Client: The target is a bacterial DUF4157 domain-containing protein.

Target sequence: MTILEQFDFLLPLASSWAEEQESMILRDGIALTEPRMVDAHTLGVGQPEEVRLLKVDAIPLSKDPFLQKAAQDTRLLSPLTTGLTLRYGIFIRSDCWGGRGLIAHELVHTTQYEKLGGITPFLKQYLYECITIGYPEAPMEQEAIKESSKLIEKPCGS

Starting minibinder sequence: SEAERRRLEREQAAVGDQISAVIAALDRMKEEGDKDEPRRQMLLRRLAALLREYLRIHEQLRQL

Here is the predicted structure of the unmutated complex.
Amino acid sequence: MTILEQFDFLLPLASSWAEEQESMILRDGIALTEPRMVDAHTLGVGQPEEVRLLKVDAIPLSKDPFLQKAAQDTRLLSPLTTGLTLRYGIFIRSDCWGGRGLIAHELVHTTQYEKLGGITPFLKQYLYECITIGYPEAPMEQEAIKESSKLIEKPCGS
Amino acid sequence: SEAERRRLEREQAAVGDQISAVIAALDRMKEEGDKDEPRRQMLLRRLAALLREYLRIHEQLRQL
Repeated sequence: MTILEQFDFLLPLASSWAEEQESMILRDGIALTEPRMVDAHTLGVGQPEEVRLLKVDAIPLSKDPFLQKAAQDTRLLSPLTTGLTLRYGIFIRSDCWGGRGLIAHELVHTTQYEKLGGITPFLKQYLYECITIGYPEAPMEQEAIKESSKLIEKPCGS
Repeated sequence: SEAERRRLEREQAAVGDQISAVIAALDRMKEEGDKDEPRRQMLLRRLAALLREYLRIHEQLRQL
């Protein structure tokens, strides 16, 4: 089975899972605080008022065995994962709650969702990068690391 | 219907269990350095077939 064949199975399952998680987070999560709204604007989030954060003890995993295998192989969604962005829904692990840098990192992913036009276009690029290049070396992940680091060095927005 | 949803969920779970078993067999071959290429190809073909069925059921559930 080729990478393209794997991707054809992976993408619809991952997209459906991500949509379900976003829906739940948008229903149950909380809006950004004012300082985090400033951070979101600085990072270029177009719709920061739509963002919701949901505190979880562990980042949820899909029940789909192929998604579980893909997450394991790419090192995405490990027990060490502290945050996860599903467009406007953001999981934050409870022991990292309130971390400005973590929230900024996840907000960069929100900008990537916005620029690419939604969940499926984002996952098409992000998962392909993680599968072919690796995590955290994937360019979209490196962007999140770089842009959040630049924000934390700024004297405002806290 | 709710009965149809539950039936599809059970069917999908059964296919999912078979996918898990094939993935485990492939992982075991890799960990043990098993170089039986005919067996690996058979497992990959079975995995693809199971994934097609899993996706078919997945789409039916989304339409309910």

Consultant: The structures and binding outcomes here are all predictions from a modelled interface, not measurements.

Client: What does Y54R, in the binder's second helix, do?

Consultant: Predicted affinity decreases sharply. The binder's Tyr54 rests against the target's Leu13, Asp64 and Pro65 and hydrogen-bonds to Asp64. With arginine, no reliable bound arrangement emerges. A positive charge could in principle pair with Asp64, but it apparently cannot replace the ring and its hydroxyl.

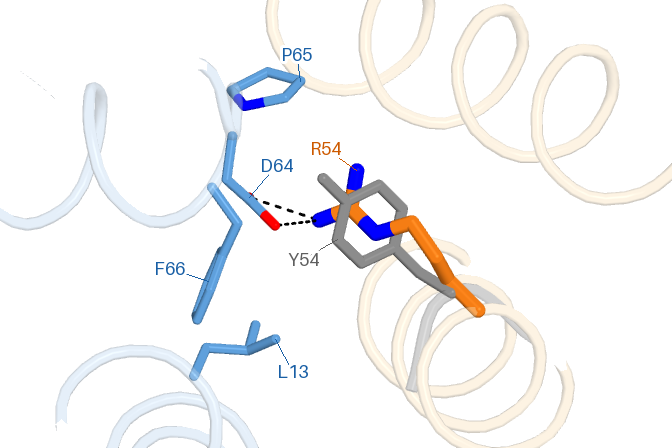
Y54R, with the old side chain in gray, the new one in orange and the target's Leu13, Asp64, Pro65 and Phe66 in blue. These views use one predicted model apiece and draw its polar contacts as dashes; the description keeps to bonds found in a majority of the models.

Client: And Y54W at the same position?

Consultant: This candidate also comes out far behind the starting design in the prediction. Its placement is uncertain, so there are no new contacts to read. Tryptophan is aromatic, but it is bulkier and lacks the hydroxyl that bonds to the target's Asp64, and either difference could matter.

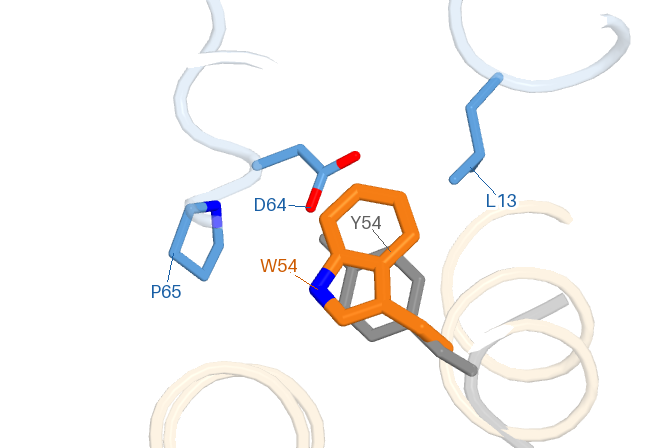
Y54W beside the target's Leu13, Asp64 and Pro65.

Client: How does H58N fare, one turn further along?

Consultant: Predicted binding is stronger, and H58N is carried forward. Like histidine, the binder's Asn58 touches the target's Leu13 and hydrogen-bonds to its Ser16. Elsewhere, the binder's Ile23 gains contact with the target's Met1. Replacing the rigid ring may let the binder settle differently while keeping the polar contact.

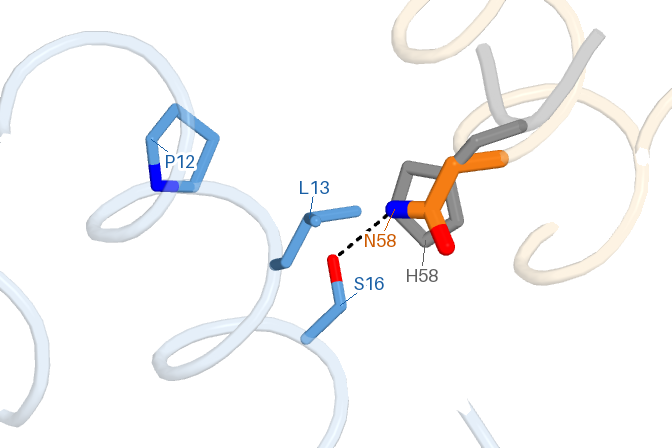
H58N with the target's Pro12, Leu13 and Ser16.

Client: What happens with Y54F on that design?

Consultant: It underperforms heavily in silico. In the best design so far, Tyr54 lies among the target's Phe9, Leu13, Asp64 and Phe66, still hydrogen-bonded to Asp64. The phenylalanine version cannot be placed with confidence. Only the hydroxyl is removed, which suggests that this hydrogen bond helps anchor the binder.

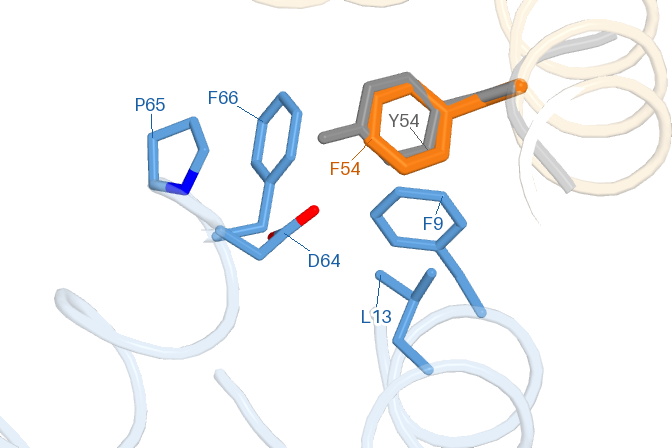
Y54F laid onto the earlier design's pose, with the target's Phe9, Leu13, Asp64 and Phe66.

Client: What about I19S, in the first helix?

Consultant: Predicted binding is much weaker. The binder's Ile19 leans on the target's Phe66, whereas serine leaves the binding mode unresolved. A small polar side chain is probably a poor cover for that nonpolar ring.

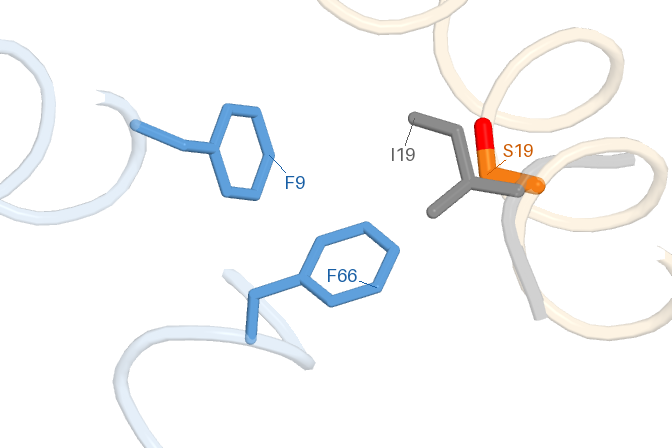
I19S superimposed on the earlier design's pose, near the target's Phe9 and Phe66.

Client: Back on the second helix, how does Y54I compare?

Consultant: It is predicted to be strongly deleterious, and no dependable complex results. Isoleucine is hydrophobic, but it offers neither a flat ring for the target's Phe9 and Phe66 nor a hydrogen-bond donor for Asp64. Hydrophobicity alone seems insufficient here.

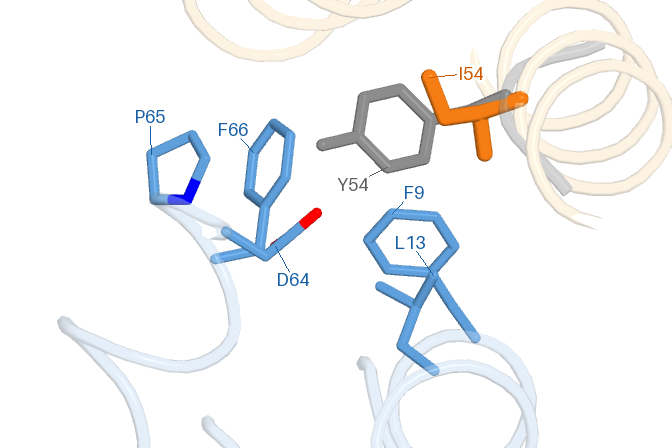
Y54I laid onto the earlier design's pose, among the target's Phe9, Leu13, Asp64 and Phe66.

Client: And the neighbouring change, L55M?

Consultant: Predicted affinity decreases by a wide margin. The binder's Leu55 meets the target's Phe9, Pro12 and Leu13, and methionine keeps only the latter two. The binder's Asn58 also loses Leu13, although its Arg62 gains a salt bridge to the target's Glu20. Branched leucine likely fits this nonpolar patch better than flexible methionine.

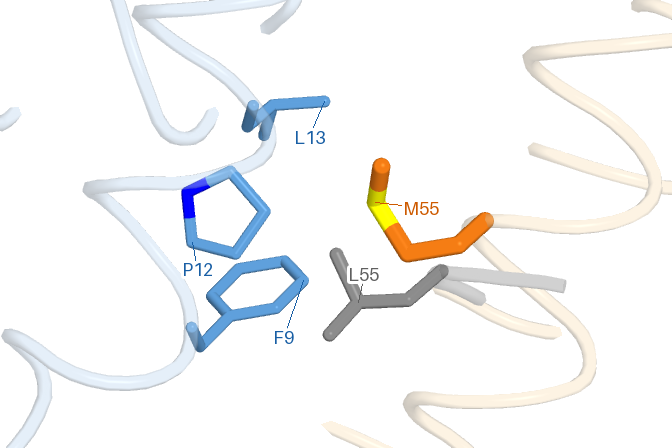
L55M facing the target's Phe9, Pro12 and Leu13.

Client: What does L51W do, a turn earlier in that helix?

Consultant: It is predicted to be neutral and is not kept. The binder's Leu51 touches the target's Phe9, while tryptophan also reaches Leu13 and Phe66. The binder's Arg62 gains bonds to the target's Ser16 and Glu20, but the binder's Tyr54 and Leu55 both lose Phe9. The gains and losses may simply cancel.

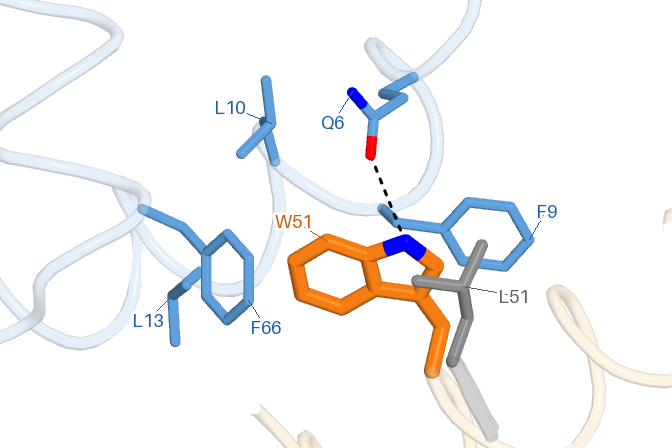
L51W with the target's Gln6, Phe9, Leu10, Leu13 and Phe66.

Client: How about I23N, in the first helix?

Consultant: That candidate falls far behind in the prediction. The binder's Ile23 sits against the target's Met1, whereas asparagine contacts the target's Lys69 instead. A polar amide is plausibly a poorer partner for methionine's nonpolar side chain.

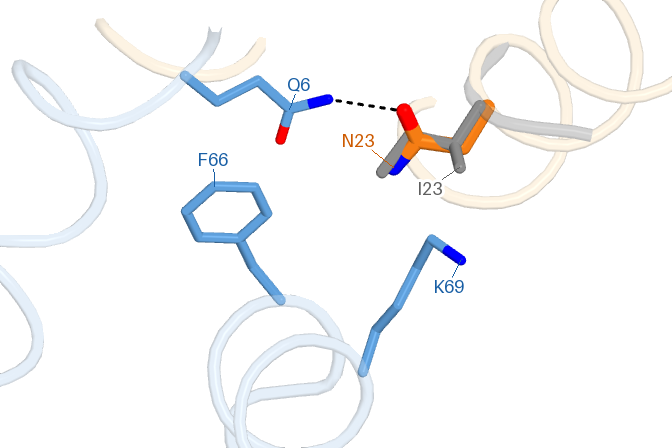
I23N with the old binder laid onto the new pose, showing the target's Gln6, Phe66 and Lys69.

Client: What comes of S20D, in the same helix?

Consultant: Predicted binding is far weaker. The binder's Ser20 only grazes the target's Phe66, and aspartate does the same, so the contacts do not explain the result. A charge beside a nonpolar surface might be costly, but that is conjecture.

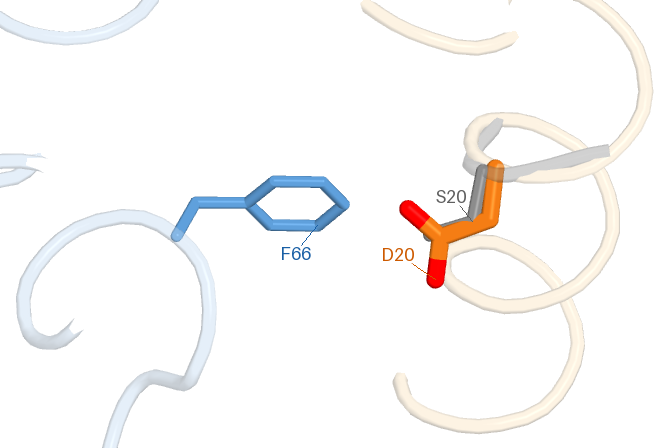
S20D near the target's Phe66.

Client: And R62N, toward the end of the second helix?

Consultant: Predicted affinity is about unchanged, so Arg62 stays. It contacts the target's Ser16 and forms a salt bridge with the target's Glu19, while asparagine hydrogen-bonds to Ser16. Either the salt bridge contributes little or the new bond makes up for it.

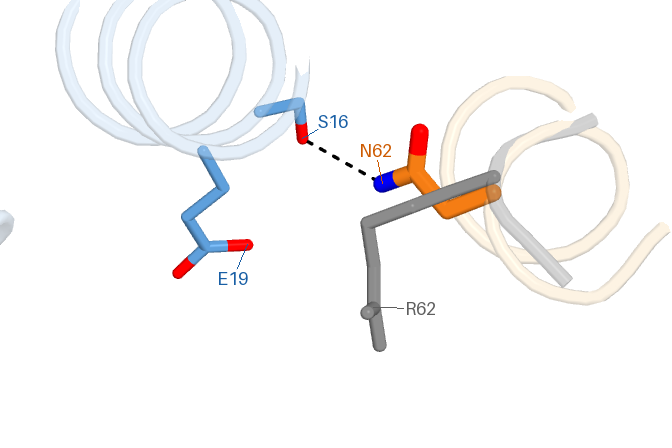
R62N alongside the target's Ser16 and Glu19.

Client: What is the prediction for Y54Q?

Consultant: It greatly underperforms the best design so far in silico, with no trustworthy fit to the target. Glutamine can donate a hydrogen bond, but it lacks the ring that the binder's Tyr54 sets against the target's Phe9, Leu13 and Phe66. Together, the substitutions here suggest that ring and hydroxyl are needed in combination.

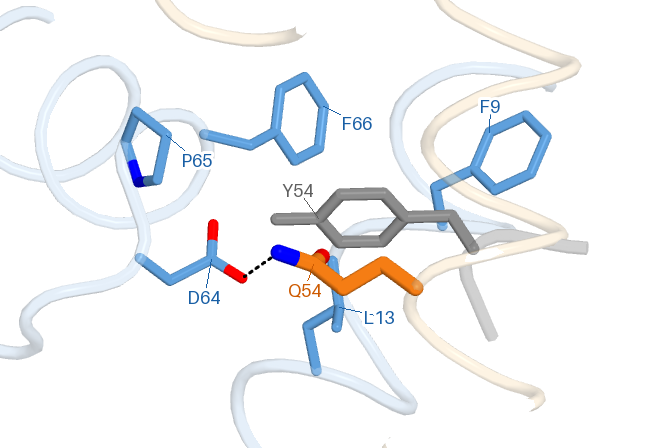
Y54Q amid the target's Phe9, Leu13, Asp64, Pro65 and Phe66.

Client: How does L51A turn out?

Consultant: Predicted affinity decreases steeply. Alanine keeps leucine's contact with the target's Phe9 and adds Phe66, but the binder shifts. Its Tyr54 loses both of those rings, despite new contacts elsewhere, including a salt bridge from the binder's Asp27 to the target's Lys69. Position 51 may need enough bulk to hold the binder in register.

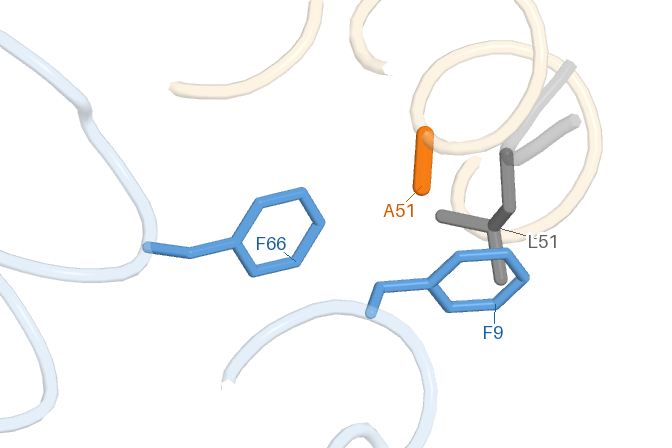
L51A next to the target's Phe9 and Phe66.

Client: What about I23F, back in the first helix?

Consultant: It is predicted to be deleterious, though less so than I23N. Phenylalanine trades the target's Met1 for Thr2, Phe66 and Lys69, and the binder moves. New salt bridges form, but the binder's Asp27 and Leu47 let go of Met1, and its Ile19 leaves Phe66. The ring may be too large for the arrangement that isoleucine supports.

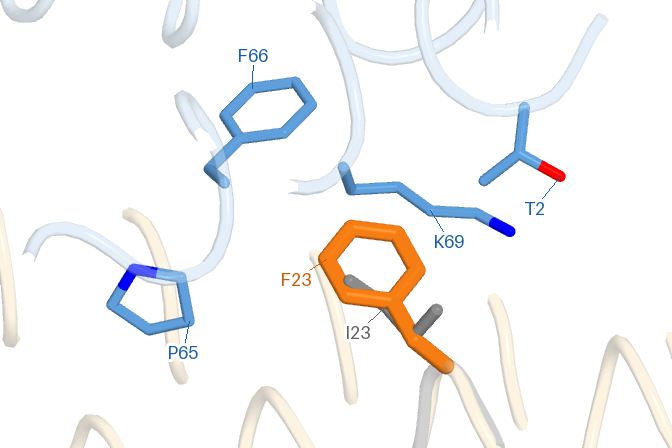
I23F with the old binder laid onto the new pose, showing the target's Thr2, Pro65, Phe66 and Lys69.

Client: And D27G, a turn further along?

Consultant: Predicted binding is much weaker. The binder's Asp27 hydrogen-bonds to the backbone of the target's Met1, which glycine hardly reaches. Some contacts appear elsewhere, but the binder's Leu47 loses Met1, and its Tyr54 and Leu55 lose the target's Phe9. The missing bond may loosen the interface, and glycine also tends to destabilize helices.

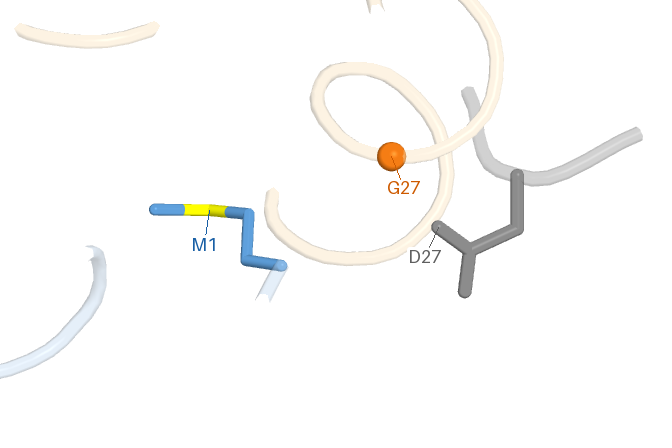
D27G beside the target's Met1.

Client: What does L51Q do in the second helix?

Consultant: It outperforms the best design so far in silico and is kept alongside H58N. Glutamine touches the target's Phe9 as leucine does, and the binder's Ile19 now reaches Phe9 too. Glutamine may supply the length that alanine lacks while fitting better than leucine or tryptophan. No hydrogen bond to the target appears for its amide, so the explanation is tentative.

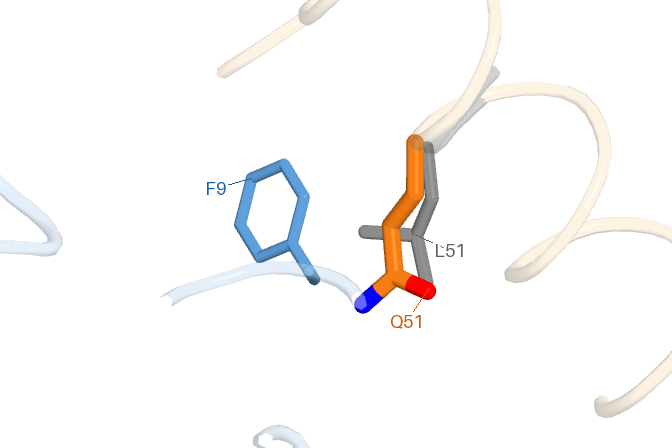
L51Q with the target's Phe9.

Client: How does N58M fare on that design?

Consultant: It comes out about level in the prediction, so Asn58 remains. Methionine lies against the target's Leu13 and Ser16 but gives up the hydrogen bond to Ser16. That bond seems replaceable by packing, and both residues avoid the rigid ring of the original histidine.

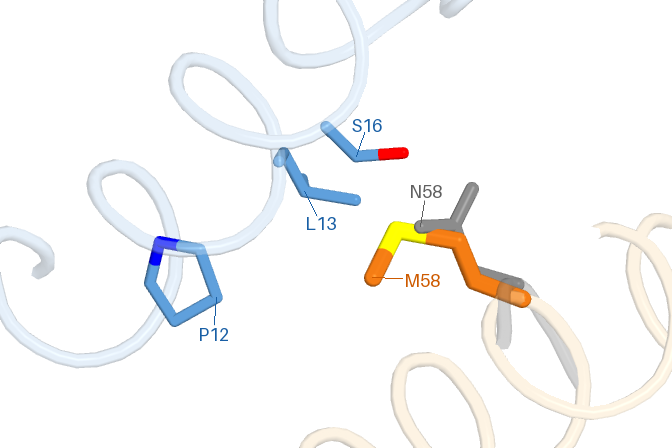
N58M near the target's Pro12, Leu13 and Ser16.

Client: Which design is best overall?

Consultant: It is H58N/L51Q, with a confidently modelled interface and predicted binding far stronger than at the start.

Final sequence: SEAERRRLEREQAAVGDQISAVIAALDRMKEEGDKDEPRRQMLLRRLAALQREYLRINEQLRQL

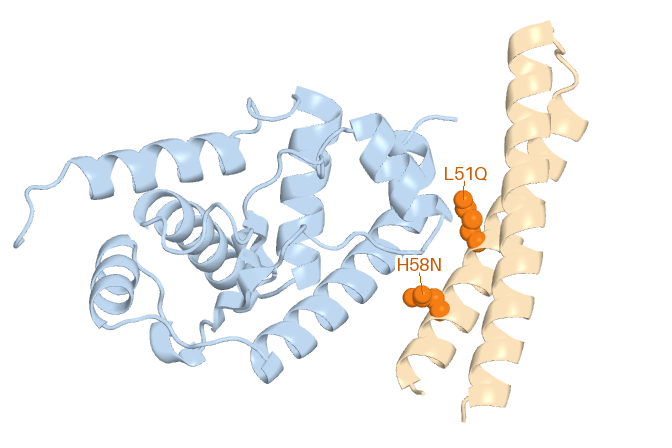
The whole final complex, with the target pale blue, the binder pale orange and the H58N/L51Q side chains as orange spheres.

Client: What does this target want from a binder?

Consultant: The predictions favor a tyrosine at binder position 54, with its ring among the target's Phe9, Leu13 and Phe66 and its hydroxyl bonded to Asp64. Around it they favor branched nonpolar side chains: Leu55 on the target's Phe9, Pro12 and Leu13, Ile19 on its Phe9 and Phe66, and Ile23 on its Met1. The binder's Leu47 also touches Met1, and its Asp27 bonds to that residue's backbone.

Other binder positions allow more freedom. Glutamine does best at 51, where tryptophan only matches leucine. Asparagine or methionine serves at 58, and arginine or asparagine at 62.

The predictions argue against replacing the binder's Tyr54, and against small polar residues at 19 or 23, phenylalanine at 23, aspartate at 20, glycine at 27, alanine at 51 and methionine at 55. They favor preserving the packing around the target's Phe9, Phe66 and Met1 over gaining salt bridges elsewhere.